Engineer: Our target is an AsnC family transcriptional regulator from Erysipelotrichales, or possibly one domain of it. The site spans a helix, a loop and a strand, and the binder is a 69-residue minibinder.

Target sequence: MDNLKLIDLLVQNPRASITDLADILGETEESVNSAKKELEDKKIICGYHTMVNWDKANIDHVDAMIGVSAKPERGSGYDKIAERIAHFPEVSSLFLMSGNSEFLVNVNGKTMREVADFVGEKLAPIEGVAATVTMFVLKKYKVNGVTMDLHSEAGDERMPVSA

Starting binder: RRIFKDLEAYEEYKEALDDFFEEVEENPDDDDLVVNIKLPIEDDGGKKRTMKTRFQQGPGTIEHRLEDR

Structure prediction before any mutation:
């Protein structure tokens, strides 16, 4: 089984059927199922994510990107602070960054007020945090390779854009 | 965790936050809106710190700075 090719096919189309994957790879469906499950069990495939345009779904949803300046802890570096940040269900992404802020934290909530509350009451007061800068996401054009509010591809001039 | 020293400090922070968002909703084009607040807090490790918060509409950011007391 060519695991690298299987991964590439799933990256391109995570909804690809086992039948289609088996045909492309020249393998049996059982072989593909087993390989895919092994990749998932080993956390080589860490998960799957549904990309939703919340504005089109008419569901209240706000995202923010937060730069977090933090002091490393002796012995553990940034890992302990990262674990504490990642535990919050509001946090959708957490990266250790090479720039001016040590972490980039993506969060969501129903309103800007809700996100602001989270940052000021839970994130900023974490021991070791020196500063936070919250930037609200006003529009998503493309996320993880998926086009969202980019009208030129769809050719639909009626597609509303609201903040 | 309760990071504010007392109910009065908590209420001052929440009122400033509420006032800022209300003002943004009422004046969405006012790029000059800036609110600053400075409050004593205790971080989640028990360390006493001053939290300086800047709310600003123009660049669309909220900043918190934590300084040891």
């Amino acid at each position: 089984m060519d695991n690298l090719k299987l991964i590439d096919l799933l990256v391109q189309n995570p909804r690809a059927s086992i039948t289609d994957l088996a045909d492309i790879l020249g393998e049996t469906e059982e072989s593909v199922n087993s390989a895919k499950k092994e990749l998932e069990d080993k956390k080589i495939i860490c998960g799957y994510h549904t990309m939703v345009n919340w504005d089109k779904a008419n569901i209240d949803h706000v995202d923010a990107m937060i730069g977090v300046s933090a002091k490393p802890e002796r012995g553990s570096g940034y890992d302990k602070i990262a674990e504490r940040i990642a535990h919050f269900p509001e946090v959708s992404s957490l990266f250790l960054m090479s720039g001016n802020s040590e972490f980039l934290v993506n969060v969501n909530g129903k309103t800007m007020r809700e996100v602001a509350d989270f940052v000021g009451e839970k994130l900023a007061p974490i021991e070791g945090v020196a500063a936070t800068v919250t930037m609200f996401v006003l529009k998503k054009y493309k996320v993880n390779g998926v086009t969202m509010d980019l009208h030129s591809e769809a050719g639909d001039e009626r597609m509303p854009v609201s903040a | 965790r309760r990071i504010f020293k007392d109910l009065e400090a908590y209420e001052e922070y929440k009122e400033a936050l509420d006032d800022f968002f209300e003002e943004v909703e009422e004046n969405p084009d006012d790029d000059d809106l800036v609110v600053n607040i400075k409050l004593p807090i205790e971080d989640d490790g028990g360390k006493k710190r001053t939290m300086k918060t800047r709310f600003q509409q123009g660049p669309g950011t909220i900043e918190h700075r934590l300084e040891d007391r």

Analyst: Every structure and binding effect here is predicted by computation, not measured.

Engineer: The first trial is D43->R + D44->E. Binder D43 touches target E127, while D44 forms a salt bridge with R84 and hydrogen bonds to the target's loop backbone. Would these replacements make the binder better?

Analyst: Probably not; it looks far worse, so the start remains our baseline. No reliable binding position emerges, leaving no contacts to explain the loss.

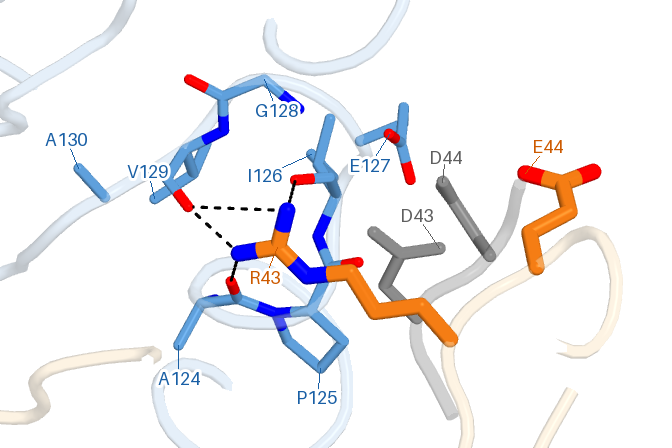
D43->R + D44->E beside target A124 to A130, with old side chains gray, new ones orange and target residues blue. Each close-up shows one of several predicted models, with close polar atoms joined by dashes; the text follows the consensus of the predictions, so the two can differ.

Engineer: Binder Q56 has no stable contact, and G60 grazes target T134, M135 and F136. True or false: Q56->E + G60->L would cost some binding.

Analyst: False; it gains predicted binding and becomes the baseline. L60 nestles against target M112 and F136, while E56 stays unengaged. Covering that hydrophobic patch probably helps, though neither replacement is tried alone.

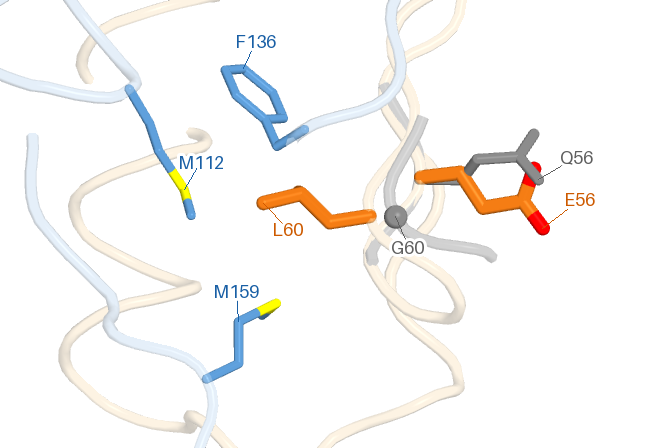
Q56->E + G60->L, with target M112, F136 and M159.

Engineer: Binder K52 has no lasting partner, and E63 rests on target V133. What's the verdict on K52->T + E63->I?

Analyst: Favorable: stronger predicted binding, so both carry forward. T52 finds no partner, and I63 keeps V133. Isoleucine suits strands and plausibly matches that nonpolar neighbor better than glutamate, although T52 may contribute.

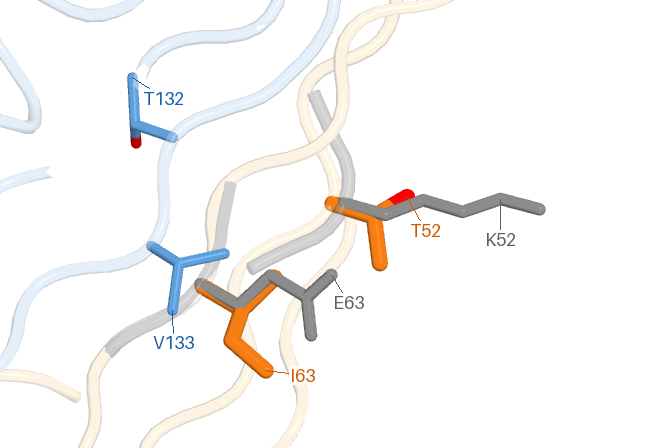
K52->T + E63->I, with target T132 and V133.

Engineer: Binder E23 lacks a steady contact, and R65 only brushes target A130 and A131. Would E23->H + R65->E improve things?

Analyst: Probably, yes; modelled binding improves, and both join the baseline. H23 and E65 engage the target as little as their predecessors, so the contacts don't explain the gain.

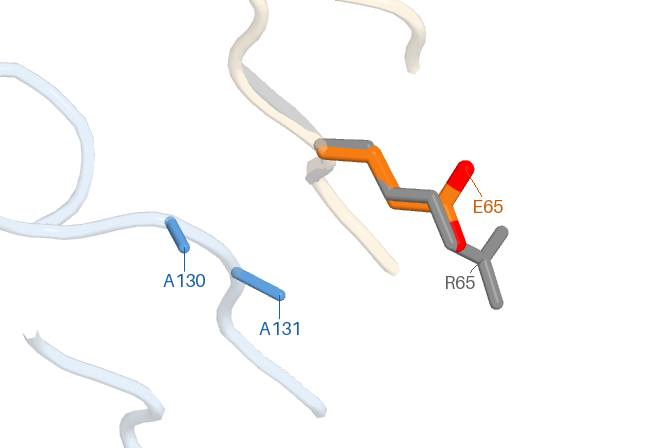
R65->E beside target A130 and A131.

Engineer: Binder P28 touches target R158, and H64 sits against V119, G120 and A124. True or false: P28->G + H64->Y would weaken binding.

Analyst: True, the predicted loss is large, and the baseline stands. G28 loses R158, while Y64 keeps the histidine's partners, including a backbone bond to target T132. Glycine may loosen the binder's loop, or tyrosine may fit less comfortably.

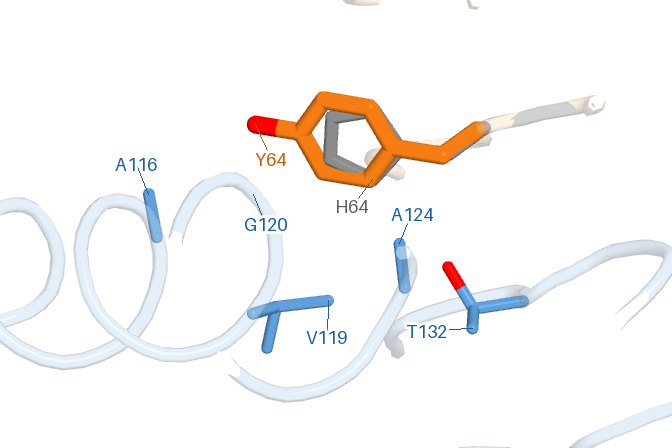
H64->Y among target V119, G120, A124 and T132.

Engineer: Binder L17 leans from its helix onto target R113 and A116, and I63 meets V133. What's the verdict on L17->F + I63->V?

Analyst: Indifferent: no real change is predicted, so neither is kept. F17 adds target D117, and V63 retains V133. Both positions seem to tolerate another hydrophobic residue, unless opposing effects cancel.

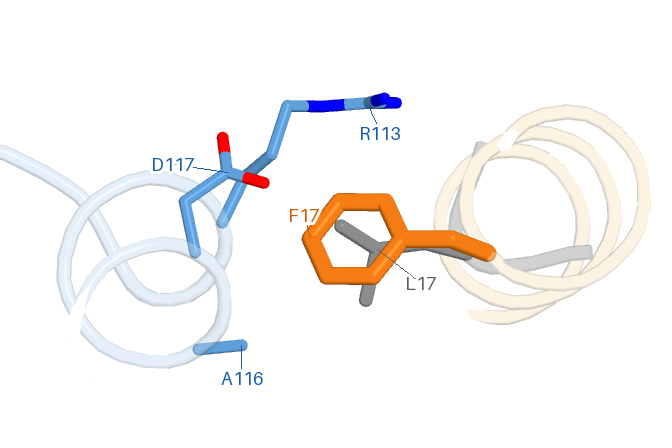
L17->F beside target R113, A116 and D117.

Engineer: Binder Y13 skims target A116, G120 and E121, and D18 forms a salt bridge with R113. Would Y13->V + D18->H help?

Analyst: Probably not; it looks worse, and we keep the baseline. V13 has no stable contact. H18 touches target R113 and hydrogen bonds to D117, but the salt bridge goes, as does binder K14's bridge to D117. Those lost charge pairs may outweigh the new contacts.

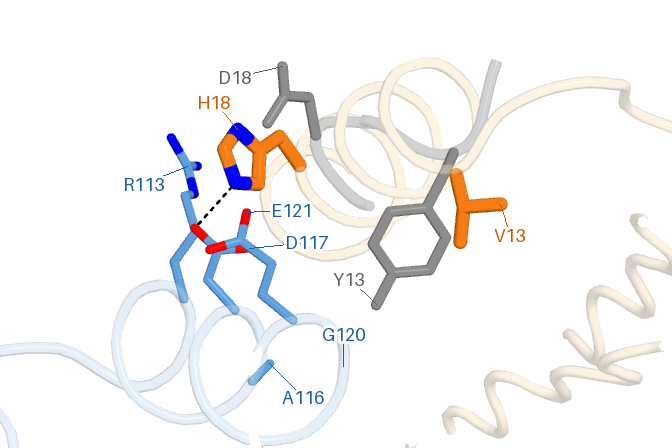
Y13->V + D18->H, with target R113, D117, G120 and E121.

Engineer: Binder K14 forms salt bridges with target D117 and E121 but lies near positive R113, and D44 pairs with R84. True or false: K14->N + D44->Y would cost binding.

Analyst: False; predicted binding is about the same, and the baseline stays. N14 hydrogen bonds to target R113. Y44 gives up R84 but lies against K122 and P125, keeping the backbone bond to P125. The new contacts may offset the lost bridges.

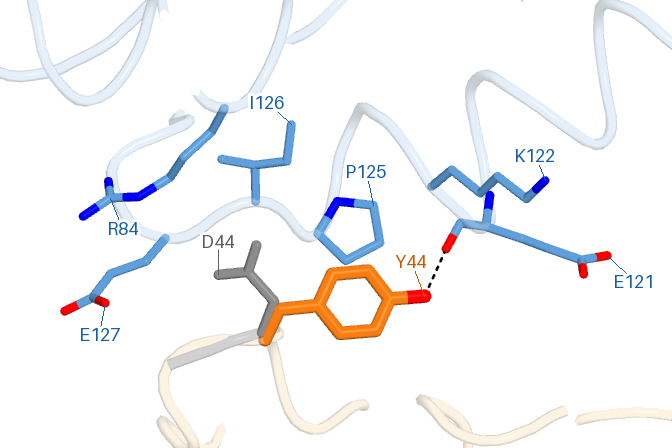
D44->Y, with target R84, E121, K122 and P125.

Engineer: Binder I3 rests on target P125, and Y13 lightly touches the target's helix. What's the verdict on I3->L + Y13->L?

Analyst: Unfavorable: weaker computed binding, so both are dropped. L13 meets target G120, but L3 leaves P125 and only grazes E121. Losing that nonpolar contact could matter, as could removing the tyrosine ring.

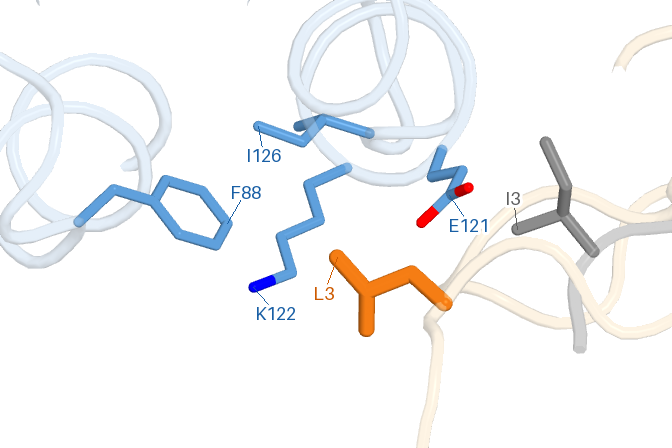
I3->L near target F88, E121, K122 and I126, with the old binder overlaid on the new pose.

Engineer: In the binder's loops, D29 brushes target R158 and G45 brushes E127. Would D29->Y + G45->N make it better?

Analyst: Probably not; it looks far worse and is set aside. Y29 has no steady partner, and N45 gains a hydrogen bond to target E127. The contacts hardly explain such a drop; perhaps the loop needs glycine's backbone freedom.

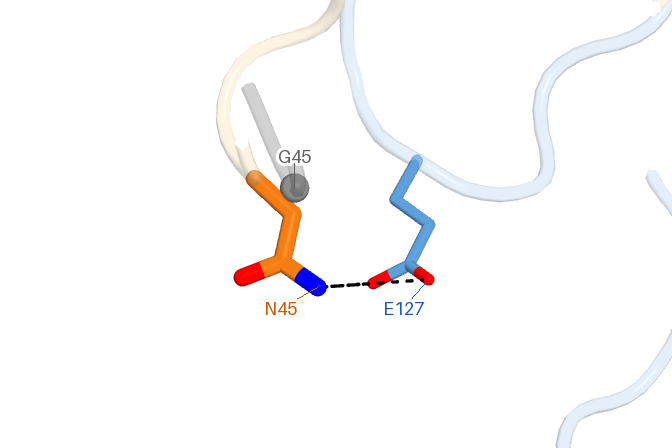
G45->N beside target E127.

Engineer: Binder Y13 skims the target's helix, and I63 covers target V133. True or false: Y13->V + I63->K would lose binding.

Analyst: True, a large loss is predicted, so the baseline holds. V13 disengages, and K63 still touches V133. A charge probably suits that spot poorly. However, both trials with Y13->V lose binder I3's contact with target P125 and K14's bridge to D117, so valine may share the blame.

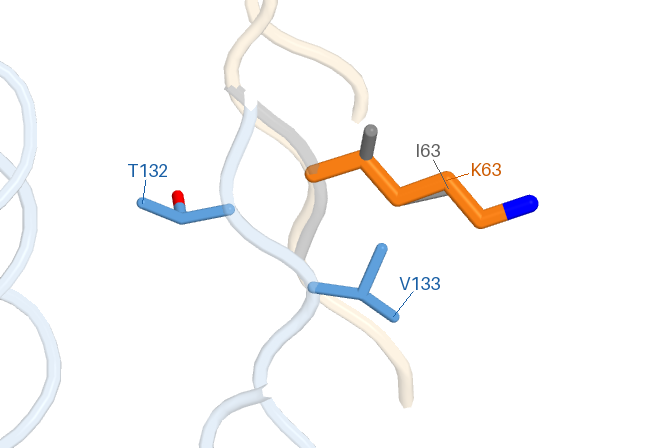
I63->K beside target T132 and V133.

Engineer: Binder P28 contacts target R158, and L60 lies against M112, F136 and M159. What's the verdict on P28->I + L60->H?

Analyst: Unfavorable: far weaker predicted binding, and neither is adopted. The binder cannot be placed with confidence. Polar histidine may suit the hydrophobic patch badly, but both trials that remove P28 fare very poorly, so the cause is uncertain.

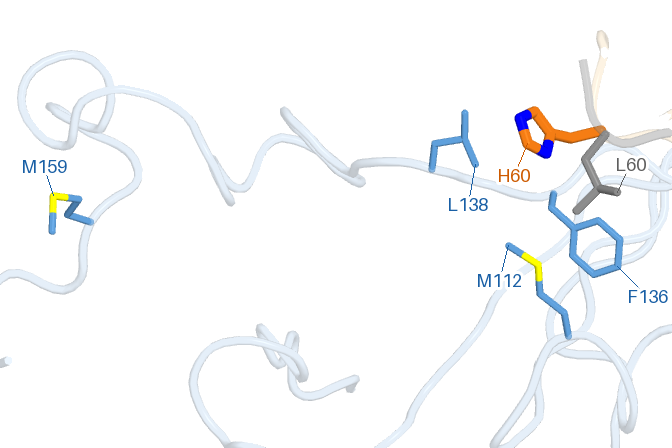
L60->H, with target M112, F136, L138 and M159.

Engineer: Binder L60 covers that same patch, and H64 meets target V119, G120 and A124. Would L60->M + H64->I be an improvement?

Analyst: Probably not; it looks worse, leaving the baseline unchanged. M60 keeps only target M112, and I64 loses G120 while retaining the backbone bond to T132. Both replacements are hydrophobic, which suggests that shape matters too.

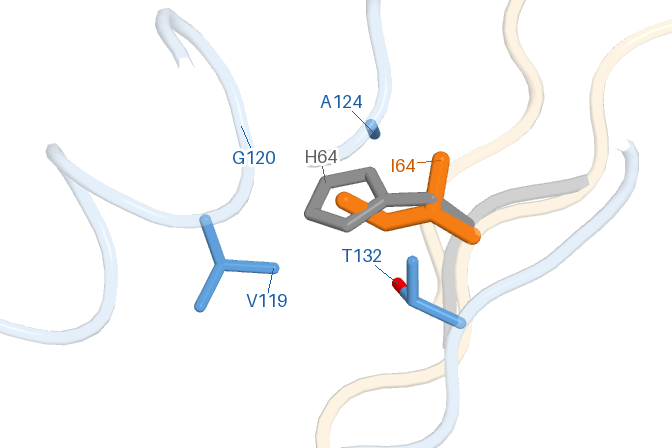
H64->I among target V119, G120, A124 and T132.

Engineer: Binder K14 pairs with target D117 and E121, and D43 touches E127. True or false: K14->E + D43->Q would cost some binding.

Analyst: True, modelled binding falls, and both are discarded. E14 bridges to target R113 but faces negative D117 and E121. Q43 shifts to target P125, while binder D44 loses its R84 bridge and its backbone bond to P125. Either repulsion or the disturbed loop could be responsible.

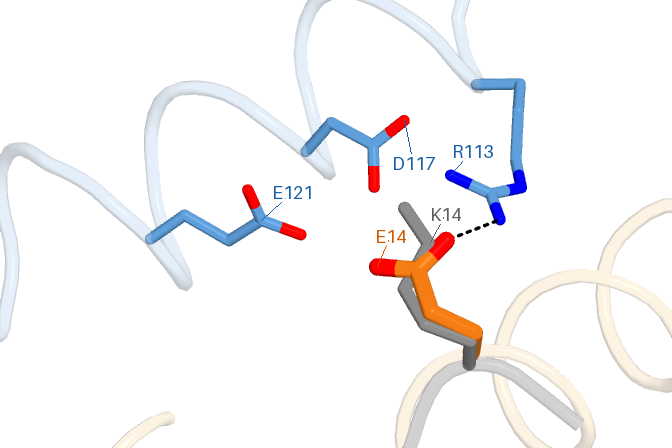
K14->E beside target R113, D117 and E121.

Engineer: Binder R2 sits in a loop with no stable target contact. What's the verdict on R2->S?

Analyst: Indifferent: no real change in expected binding, so R2 stays. Serine finds no partner either, which probably explains the small effect.

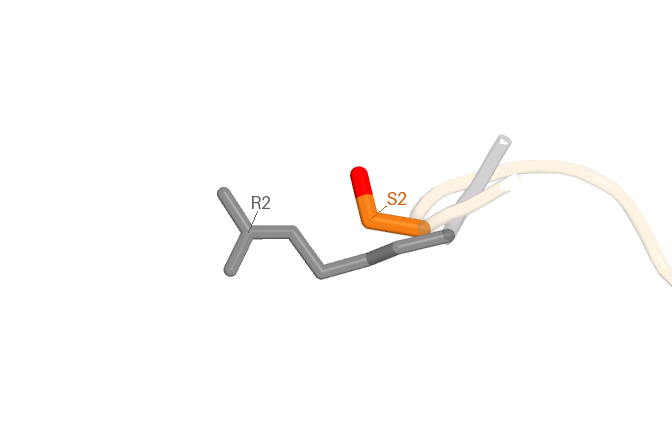
R2->S, with no target residue near enough to draw.

Engineer: Binder K14 still bridges to target D117 and E121 beside the like charge of R113. Would K14->Q make the binder better?

Analyst: Probably, yes; predicted binding strengthens, giving a new baseline. Q14 hydrogen bonds to all three, and this replacement comes alone, so it earns the credit. A neutral amide likely avoids the repulsion that lysine or glutamate meets here, while reaching farther than asparagine.

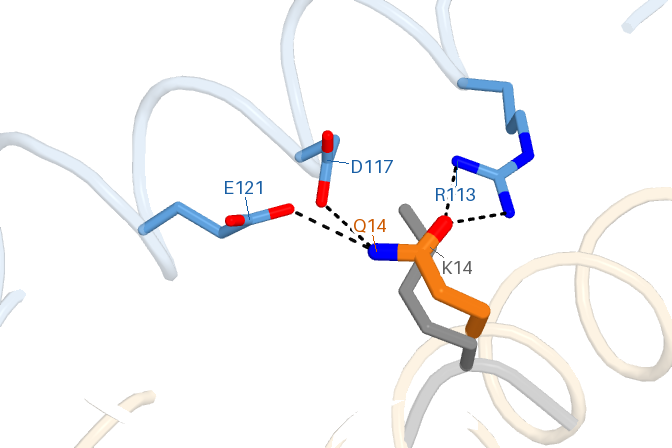
K14->Q beside target R113, D117 and E121.

Engineer: Which design is best overall?

Analyst: The one carrying K14->Q + E23->H + K52->T + Q56->E + G60->L + E63->I + R65->E. It is predicted to bind far better than the start, with a confidently modelled interface.

Final binder: RRIFKDLEAYEEYQEALDDFFEHVEENPDDDDLVVNIKLPIEDDGGKKRTMTTRFEQGPLTIIHELEDR

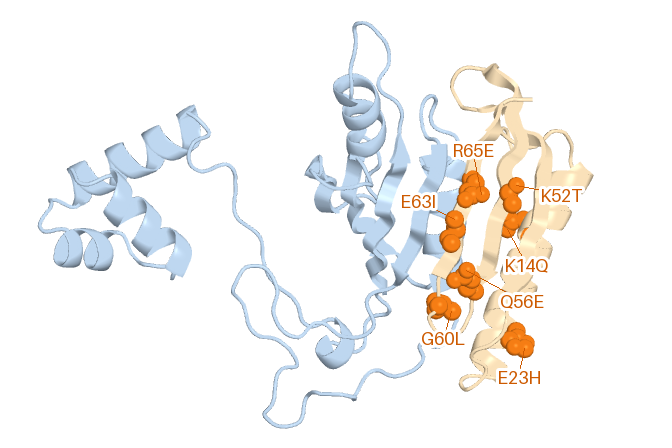
The final complex, with the target pale blue, the binder pale orange and side chains that differ from the start as orange spheres.

Engineer: So what does this target want from a binder?

Analyst: The predictions favor a binder strand whose I62, H64 and L66 make backbone hydrogen bonds to target T134, T132 and A130. Around it, they favor leucine at binder position 60 against target M112 and F136, a branched hydrophobic residue at 63 over V133, and histidine at 64.

On the binder's helix, they favor glutamine at 14 between the target's mixed charges, hydrophobic residues at 17 and 21, and D18 paired with target R113. In the loops, binder I3 rests on target P125, while D44 holds R84 and the target's loop backbone.

They lean against charge at binder positions 14 and 63, a polar residue at 60, and disturbing Y13, P28, D43 or G45. Most of that evidence comes from paired replacements, so the preference for glutamine at 14 is the most clearly isolated.